# A minibinder on the surface of a DUF6916 family protein

The binder covered a stretch of strands and adjoining loops on a DUF6916 family protein from Terasakiella pusilla, a surface where aliphatic and aromatic side chains lay among charged ones. All structures and binding effects described here were computed, and none was measured.

Target sequence: MSEKLLVLEDFQDKVQHPFVLELDEETQITFTLTDCISTTVQEFPDRKRDPFHLIFTAPKTLRIPQGTYPLTHDTLGQNLLFLVPVGEKDDTIIYQVIFS

Starting minibinder, 94 residues: HLSSPEKIEKKAKEKIYTGFSISFDEVEKEVKKALKKYPGLSDKEITKIVLKKLKKILEKKAKKYPKVASEQAMDNPLATYYIAIGRYIKRFRQ

A model of the two together, with the target as the first chain:
């Protein structure tokens, strides 16, 4: 399987879609993609794509620490995404993924 | 079945993919070290030094865990750390 370079356009039509992380046979976490945001990163070395970031939400009771996790989407497949918890809102945790 | 928050965090930390990260506390410490070692360098120069060191740390972590599958898995953390480094430099030089 060849590696793919993910771009903003891969996610734009997937806002409000579920992305699933399976921690084990009994435990899975569903992340909802809520936003895809173009960004400007002034001096990131060796930029490979136009920069953007994603916002995901997941239930507060299923909080995970920052890390690289395999999230699976129905049509985009499984991708390793570096999730960083950046806030909380109501009963959810907000995570950010930055692409550069 | 709902697991306690502590069980969820433990399961996530035991997965190979959470081991492929650097805590922001560690990033902050590396920024402090670089600023003390090179007090005359610009923010841009300090950022490059720290980012290069973090990349080496991630490469070592990747060897300790089963193979990280994609270039995306390496580039995502580095982009995030780049932003954090800038914030730490600004904080420490105020």
């Amino acid at each position: 399987m060849s590696e793919k370079l993910l771009v903003l356009e891969d996610f734009q039509d997937k806002v409000q879609h579920p992305f699933v992380l399976e921690l084990d046979e009994e435990t899975q976490i569903t992340f909802t993609l809520t936003d895809c945001i173009s960004t400007t990163v002034q001096e990131f070395p060796d930029r490979k794509r136009d920069p953007f970031h994603l916002i995901f939400t997941a239930p507060k009771t299923l909080r995970i620490p920052q890390g690289t996790y395999p999230l699976t989407h129905d049509t985009l497949g499984q991708n390793l995404l570096f999730l960083v918890p950046v806030g909380e809102k109501d009963d959810t945790i907000i995570y950010q993924v930055i692409f550069s | 079945h709902l697991s306690s928050p502590e069980k969820i965090e433990k399961k996530a930390k035991e997965k190979i993919y959470t081991g492929f990260s650097i805590s922001f506390d560690e990033v902050e410490k590396e920024v402090k070290k670089a600023l003390k070692k090179y007090p005359g360098l610009s923010d841009k120069e300090i950022t490059k030094i720290v980012l290069k060191k973090l990349k080496k740390i991630l490469e070592k972590k990747a060897k300790k865990y089963p193979k990280v599958a994609s270039e995306q898995a390496m580039d995502n953390p580095l982009a995030t750390y780049y932003i954090a480094i800038g914030r730490y430099i600004k904080r420490f030089r105020q």

The binder's first two helices lay against target residues including L23, L62, I64 and Y69, while its fifth helix reached L80, F82, I98 and F44. A script chose the mutations, applying them each time to the best design so far, the incumbent.

## 1. I to L at position 8

Changing I to L at position 8, in the binder's first helix, made no appreciable difference in silico. Both isomers rested against target L62, so the nonpolar contact survived the change in branching. The starting design remained the incumbent.

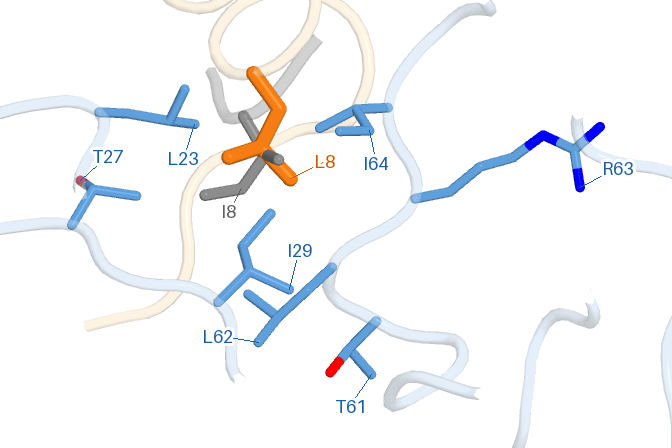
I to L at position 8, with the old side chain gray, the new one orange and target residues, including I29, L62 and I64, blue. The close-ups each come from a single predicted structure, whose polar contacts are dashed; the discussion ignores those that don't recur across predictions.

## 2. Positions 8, 21 and 81

Together, I to D at position 8, S to N at loop position 21 and Y to E at position 81 in the fifth helix underperformed in silico and were dropped. The original residues had touched target L62 (position 8) and F82 (the others), but the variant could not be placed reliably. Acids beside nonpolar surface may have been costly, though no single mutation could be blamed.

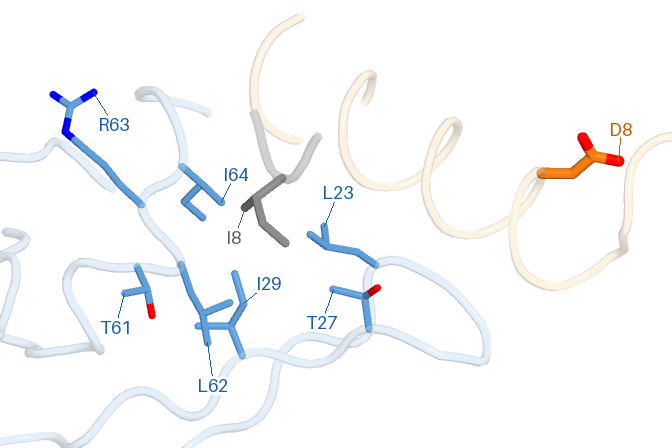
I to D at position 8, superimposed on the incumbent's pose near target I29, L62 and I64.

## 3. P to Q at position 77

P to Q at position 77, in the fifth helix, scored far above the incumbent and was adopted. Both residues leaned on target F82. Elsewhere, binder I8 gained target I29 and binder V68 gained target T68, while some other contacts lapsed. Proline lacks an amide hydrogen and restricts the backbone, so its removal may have let the helix settle better.

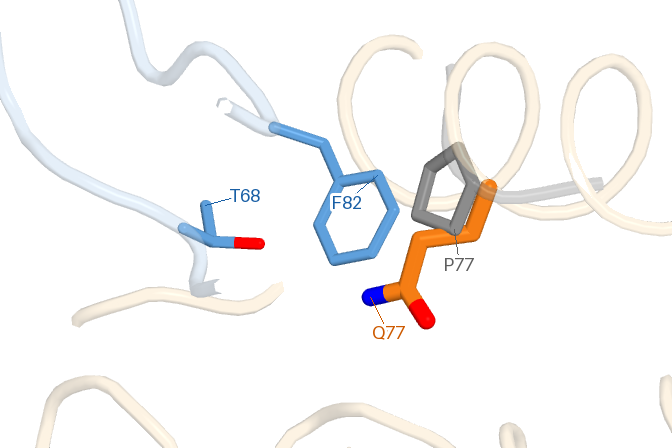
P to Q at position 77, beside target T68 and F82.

## 4. F to H at position 24

F to H at position 24, in the third helix, scored level with the incumbent and was not kept. Phenylalanine had lain against target Q66 and V84, whereas histidine only grazed Q66. Those contacts apparently contributed little.

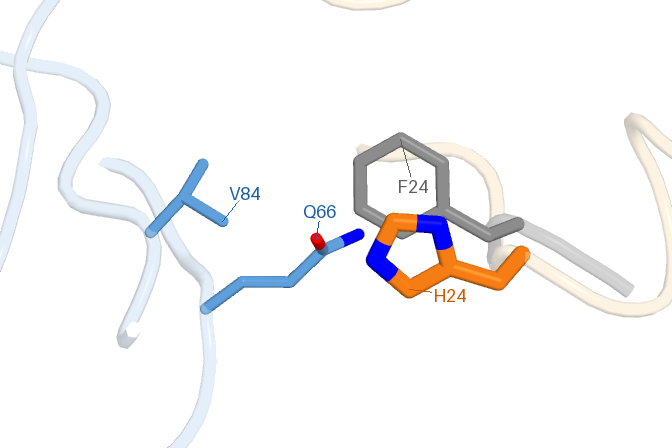
F to H at position 24, with target Q66 and V84.

## 5. N to Q at position 76

N to Q at position 76, in the fifth helix, was predicted to boost binding greatly, giving a new incumbent. Asparagine had touched target F82 and hydrogen-bonded to the backbone of I98. Glutamine bonded instead to the backbone of target L80 and F82 and nestled among L81, F82, V97 and F99. Binder Q72 also gained bonds to the backbone of target K4 and L6. The extra methylene probably brought the amide within reach of better partners along the strand.

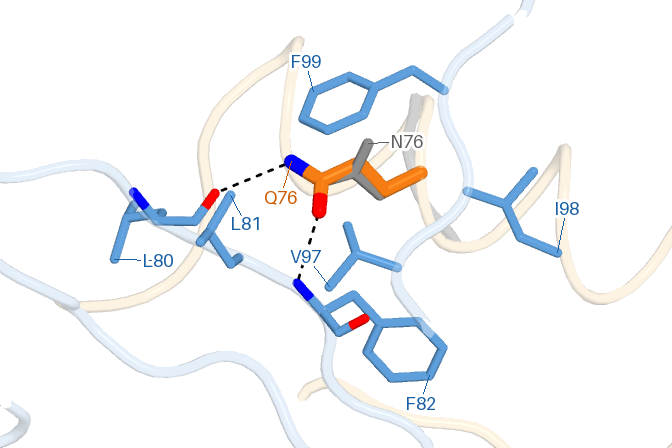
N to Q at position 76, among target L80, L81, F82, V97, I98 and F99.

## 6. A to R at position 69

A to R at position 69, in the loop before the fifth helix, was expected to hurt and was discarded. Either residue merely brushed target L80. Binder I8 lost target T27 and binder I83 lost target I98, but the local contacts did not explain the decline.

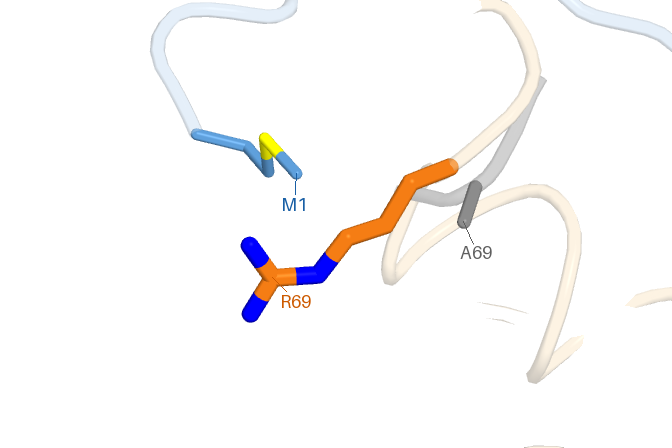
A to R at position 69, with target M1.

## 7. E to D at position 71

By the score, E to D at position 71 in the fifth helix was neutral, and the incumbent stood. The shorter acid gave up a salt bridge to target K48 and only skimmed E3. Binder D75 gained a bridge to target R49, perhaps compensating.

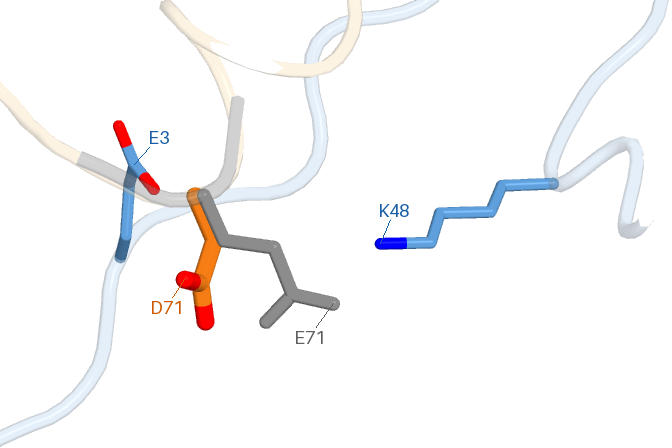
E to D at position 71, with target E3 and K48.

## 8. S to D at position 21

S to D at loop position 21 left predicted binding about unchanged and was not retained. Aspartate stayed against target F82 and added a hydrogen bond to Q66, while binder K7 lost its salt bridge to target E26. The new hydrogen bond thus brought no net advantage.

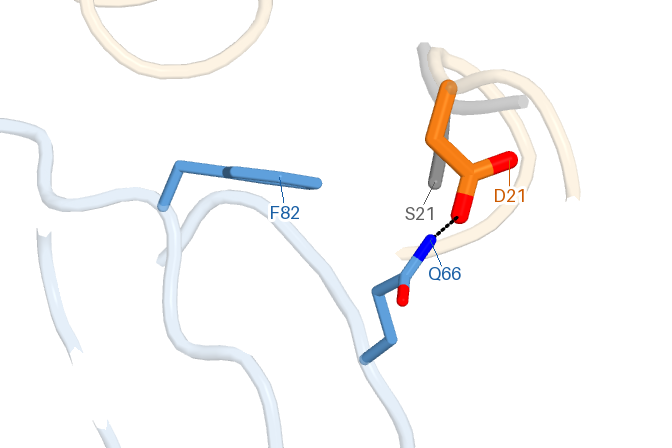
S to D at position 21, near target Q66 and F82.

## 9. Positions 24, 70 and 77

A design combining F to M at position 24, S to T at loop position 70 and Q to V at position 77 outperformed the incumbent in silico and replaced it. Methionine made only glancing contact with target Q66 and V84. Threonine, with its added methyl, traded serine's hydrogen bond to target E3 for contact with nonpolar L80, and valine kept the contact with F82. Binder D75 also gained a salt bridge to target R49. The credit could not be assigned to any one mutation.

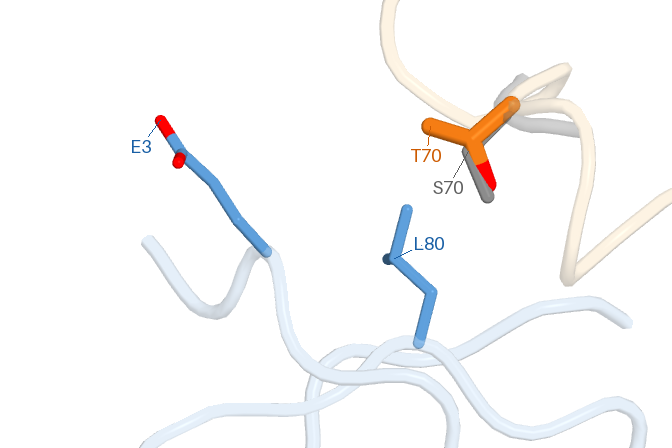
S to T at position 70, with target E3 and L80.

## 10. Positions 76, 77 and 84

Q to N at position 76, V to P at position 77 and A to Q at position 84, all in the fifth helix, together scored far below the incumbent and were rejected. Asparagine returned to the backbone of target I98, abandoning the bonds to L80 and F82. Proline still met target F82, and binder Q84 scarcely reached target Q66. Restoring the starting residues at 76 and 77 was the likeliest cause, since replacing each had helped.

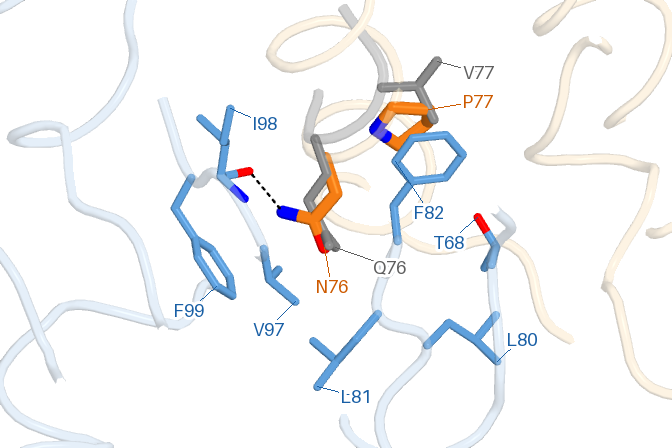
Q to N at position 76 and V to P at position 77, near target L80, F82 and I98.

## 11. I to D at position 16

I to D at position 16, in the second helix, was expected neither to help nor to hurt, so the incumbent stayed. Neither residue held a steady contact with the target, which probably explains why a charge was tolerated.

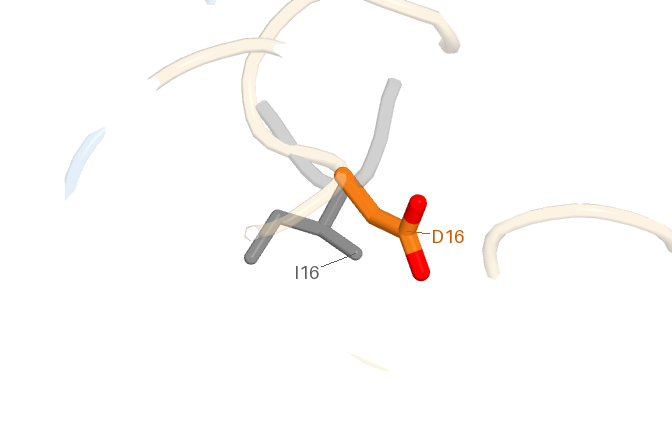
I to D at position 16, with no target residue near enough to draw.

## 12. Q to L at position 72

Q to L at position 72, early in the fifth helix, was predicted to diminish binding sharply and was dropped. Glutamine had hydrogen-bonded to target R49 and the backbone of K4 and L6, while touching L6 and F99. Leucine lay against target E3 and L80 instead. Its side chain cannot form hydrogen bonds, and the new contacts seemed a poor substitute.

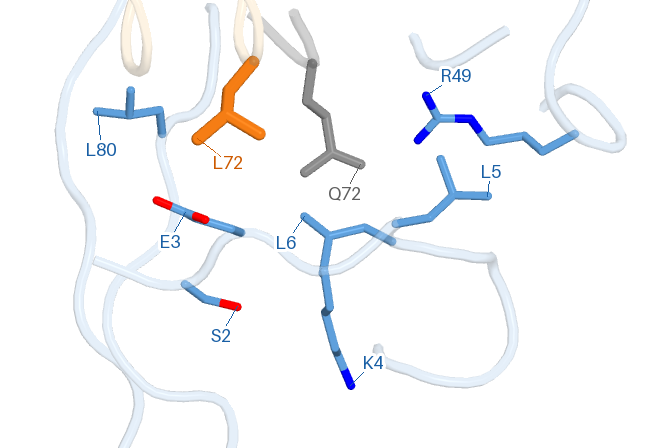
Q to L at position 72, near target E3, K4, L6, R49 and L80.

## 13. Q to H at position 76

With Q to H at position 76, the design was far inferior by the score, and glutamine stayed. Histidine retained only target F99, losing the backbone bonds to L80 and F82. Although polar, its rigid ring presumably could not reproduce the amide's geometry.

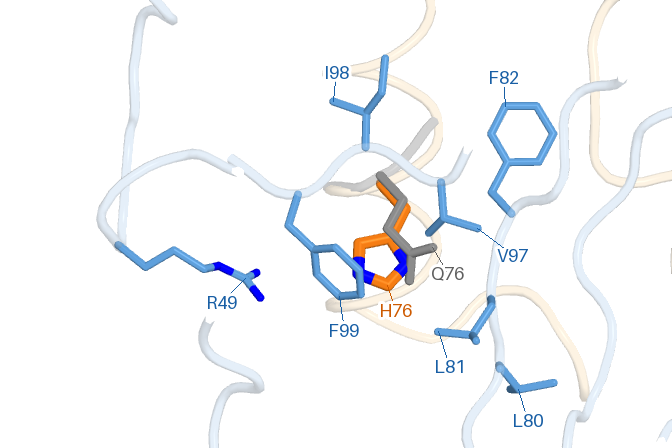
Q to H at position 76, near target L80, F82 and F99.

## 14. Positions 8, 68 and 81

I to V at position 8, V to Y at loop position 68 and Y to R at position 81 jointly underperformed in silico and were set aside. Binder V8 kept target T27, I29 and L62. The side chain at 68 moved from target T68 to P70 and L80, and binder R81 bonded to target Q66 and lay against F82. Meanwhile, binder I22 lost its backbone bond to target Q66, and binder D75 lost target K48 and R49. These losses may have outweighed the gains.

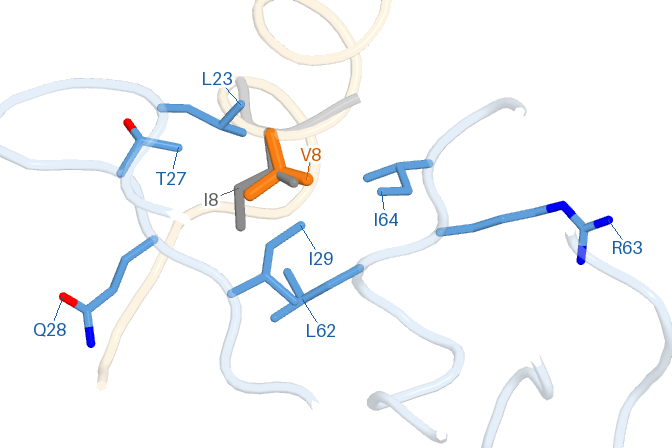
I to V at position 8, near target T27, I29 and L62.

## 15. I to L at position 22

I to L at loop position 22 roughly tied with the incumbent in silico and was not adopted. Both residues bonded to target Q66 through their backbone, an interaction that plausibly depended little on the side chain.

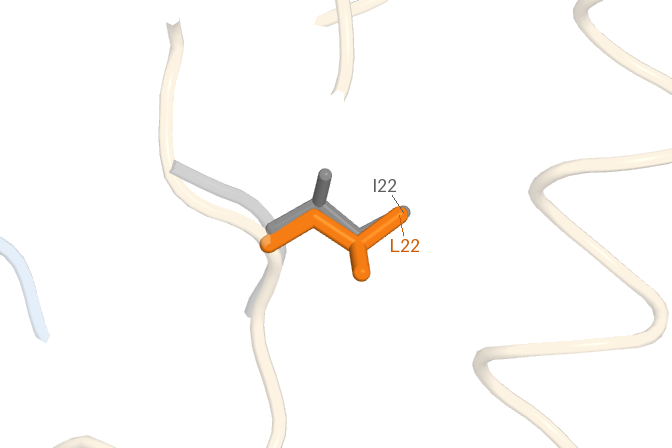
I to L at position 22, with no target residue close enough to show.

## 16. Positions 11, 68 and 76

K to Y at position 11 in the first helix, V to T at position 68 and Q to D at position 76 were together expected to hurt severely, and were rejected. No dependable binding arrangement emerged. In the incumbent, K11 had formed a salt bridge with target D24, V68 had touched target T68, and Q76 had bonded to the strand backbone. Tyrosine lacks lysine's charge and aspartate lacks glutamine's reach and donor group, so either could have contributed.

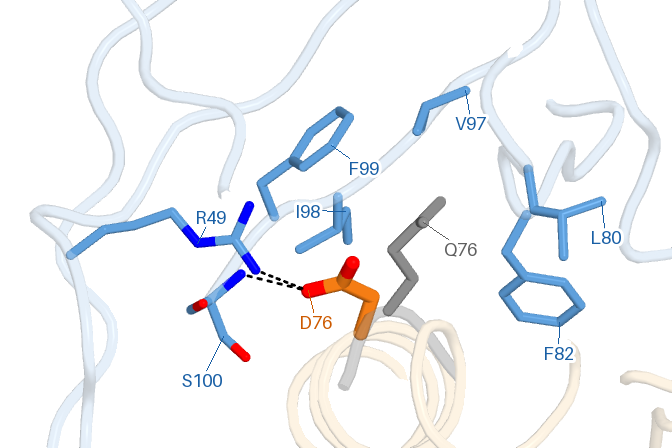
Q to D at position 76, superimposed on the incumbent's pose near target L80, F82 and F99.

## What the target wants from a binder

Design 9 was the best overall and scored far above the start, with a confidently predicted interface. It carried F to M at position 24, S to T at position 70, N to Q at position 76 and P to V at position 77.

Final sequence: HLSSPEKIEKKAKEKIYTGFSISMDEVEKEVKKALKKYPGLSDKEITKIVLKKLKKILEKKAKKYPKVATEQAMDQVLATYYIAIGRYIKRFRQ

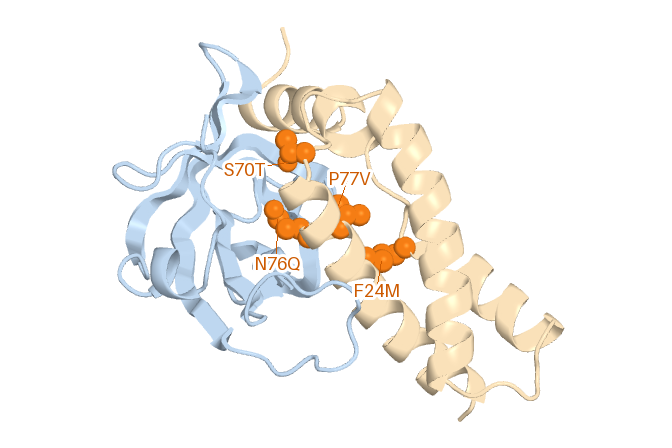
The final complex, with the target pale blue, the binder pale orange and side chains that differ from the start as orange spheres.

The predictions favored a fifth helix that hydrogen-bonded to the target's backbone, with glutamine at 76 reaching target L80 and F82 and glutamine at 72 reaching target K4 and L6. Beside target F82, position 77 did better with glutamine or valine than with proline.

Around this center, binder I8, Y17, L78, Y82 and I83 covered largely nonpolar surface, K7 and K11 paired with target E26 and D24, and E71 and D75 faced the basic patch at target K48 and R49. Most of these were never tested alone. Binder positions 8, 16, 21, 22, 24 and 71 tolerated the single mutations tried.

The predictions disfavored asparagine or histidine at 76, leucine at 72, proline at 77 and arginine at 69. Above all, they favored amides long enough to reach the target's backbone, presented on a helix free of that proline.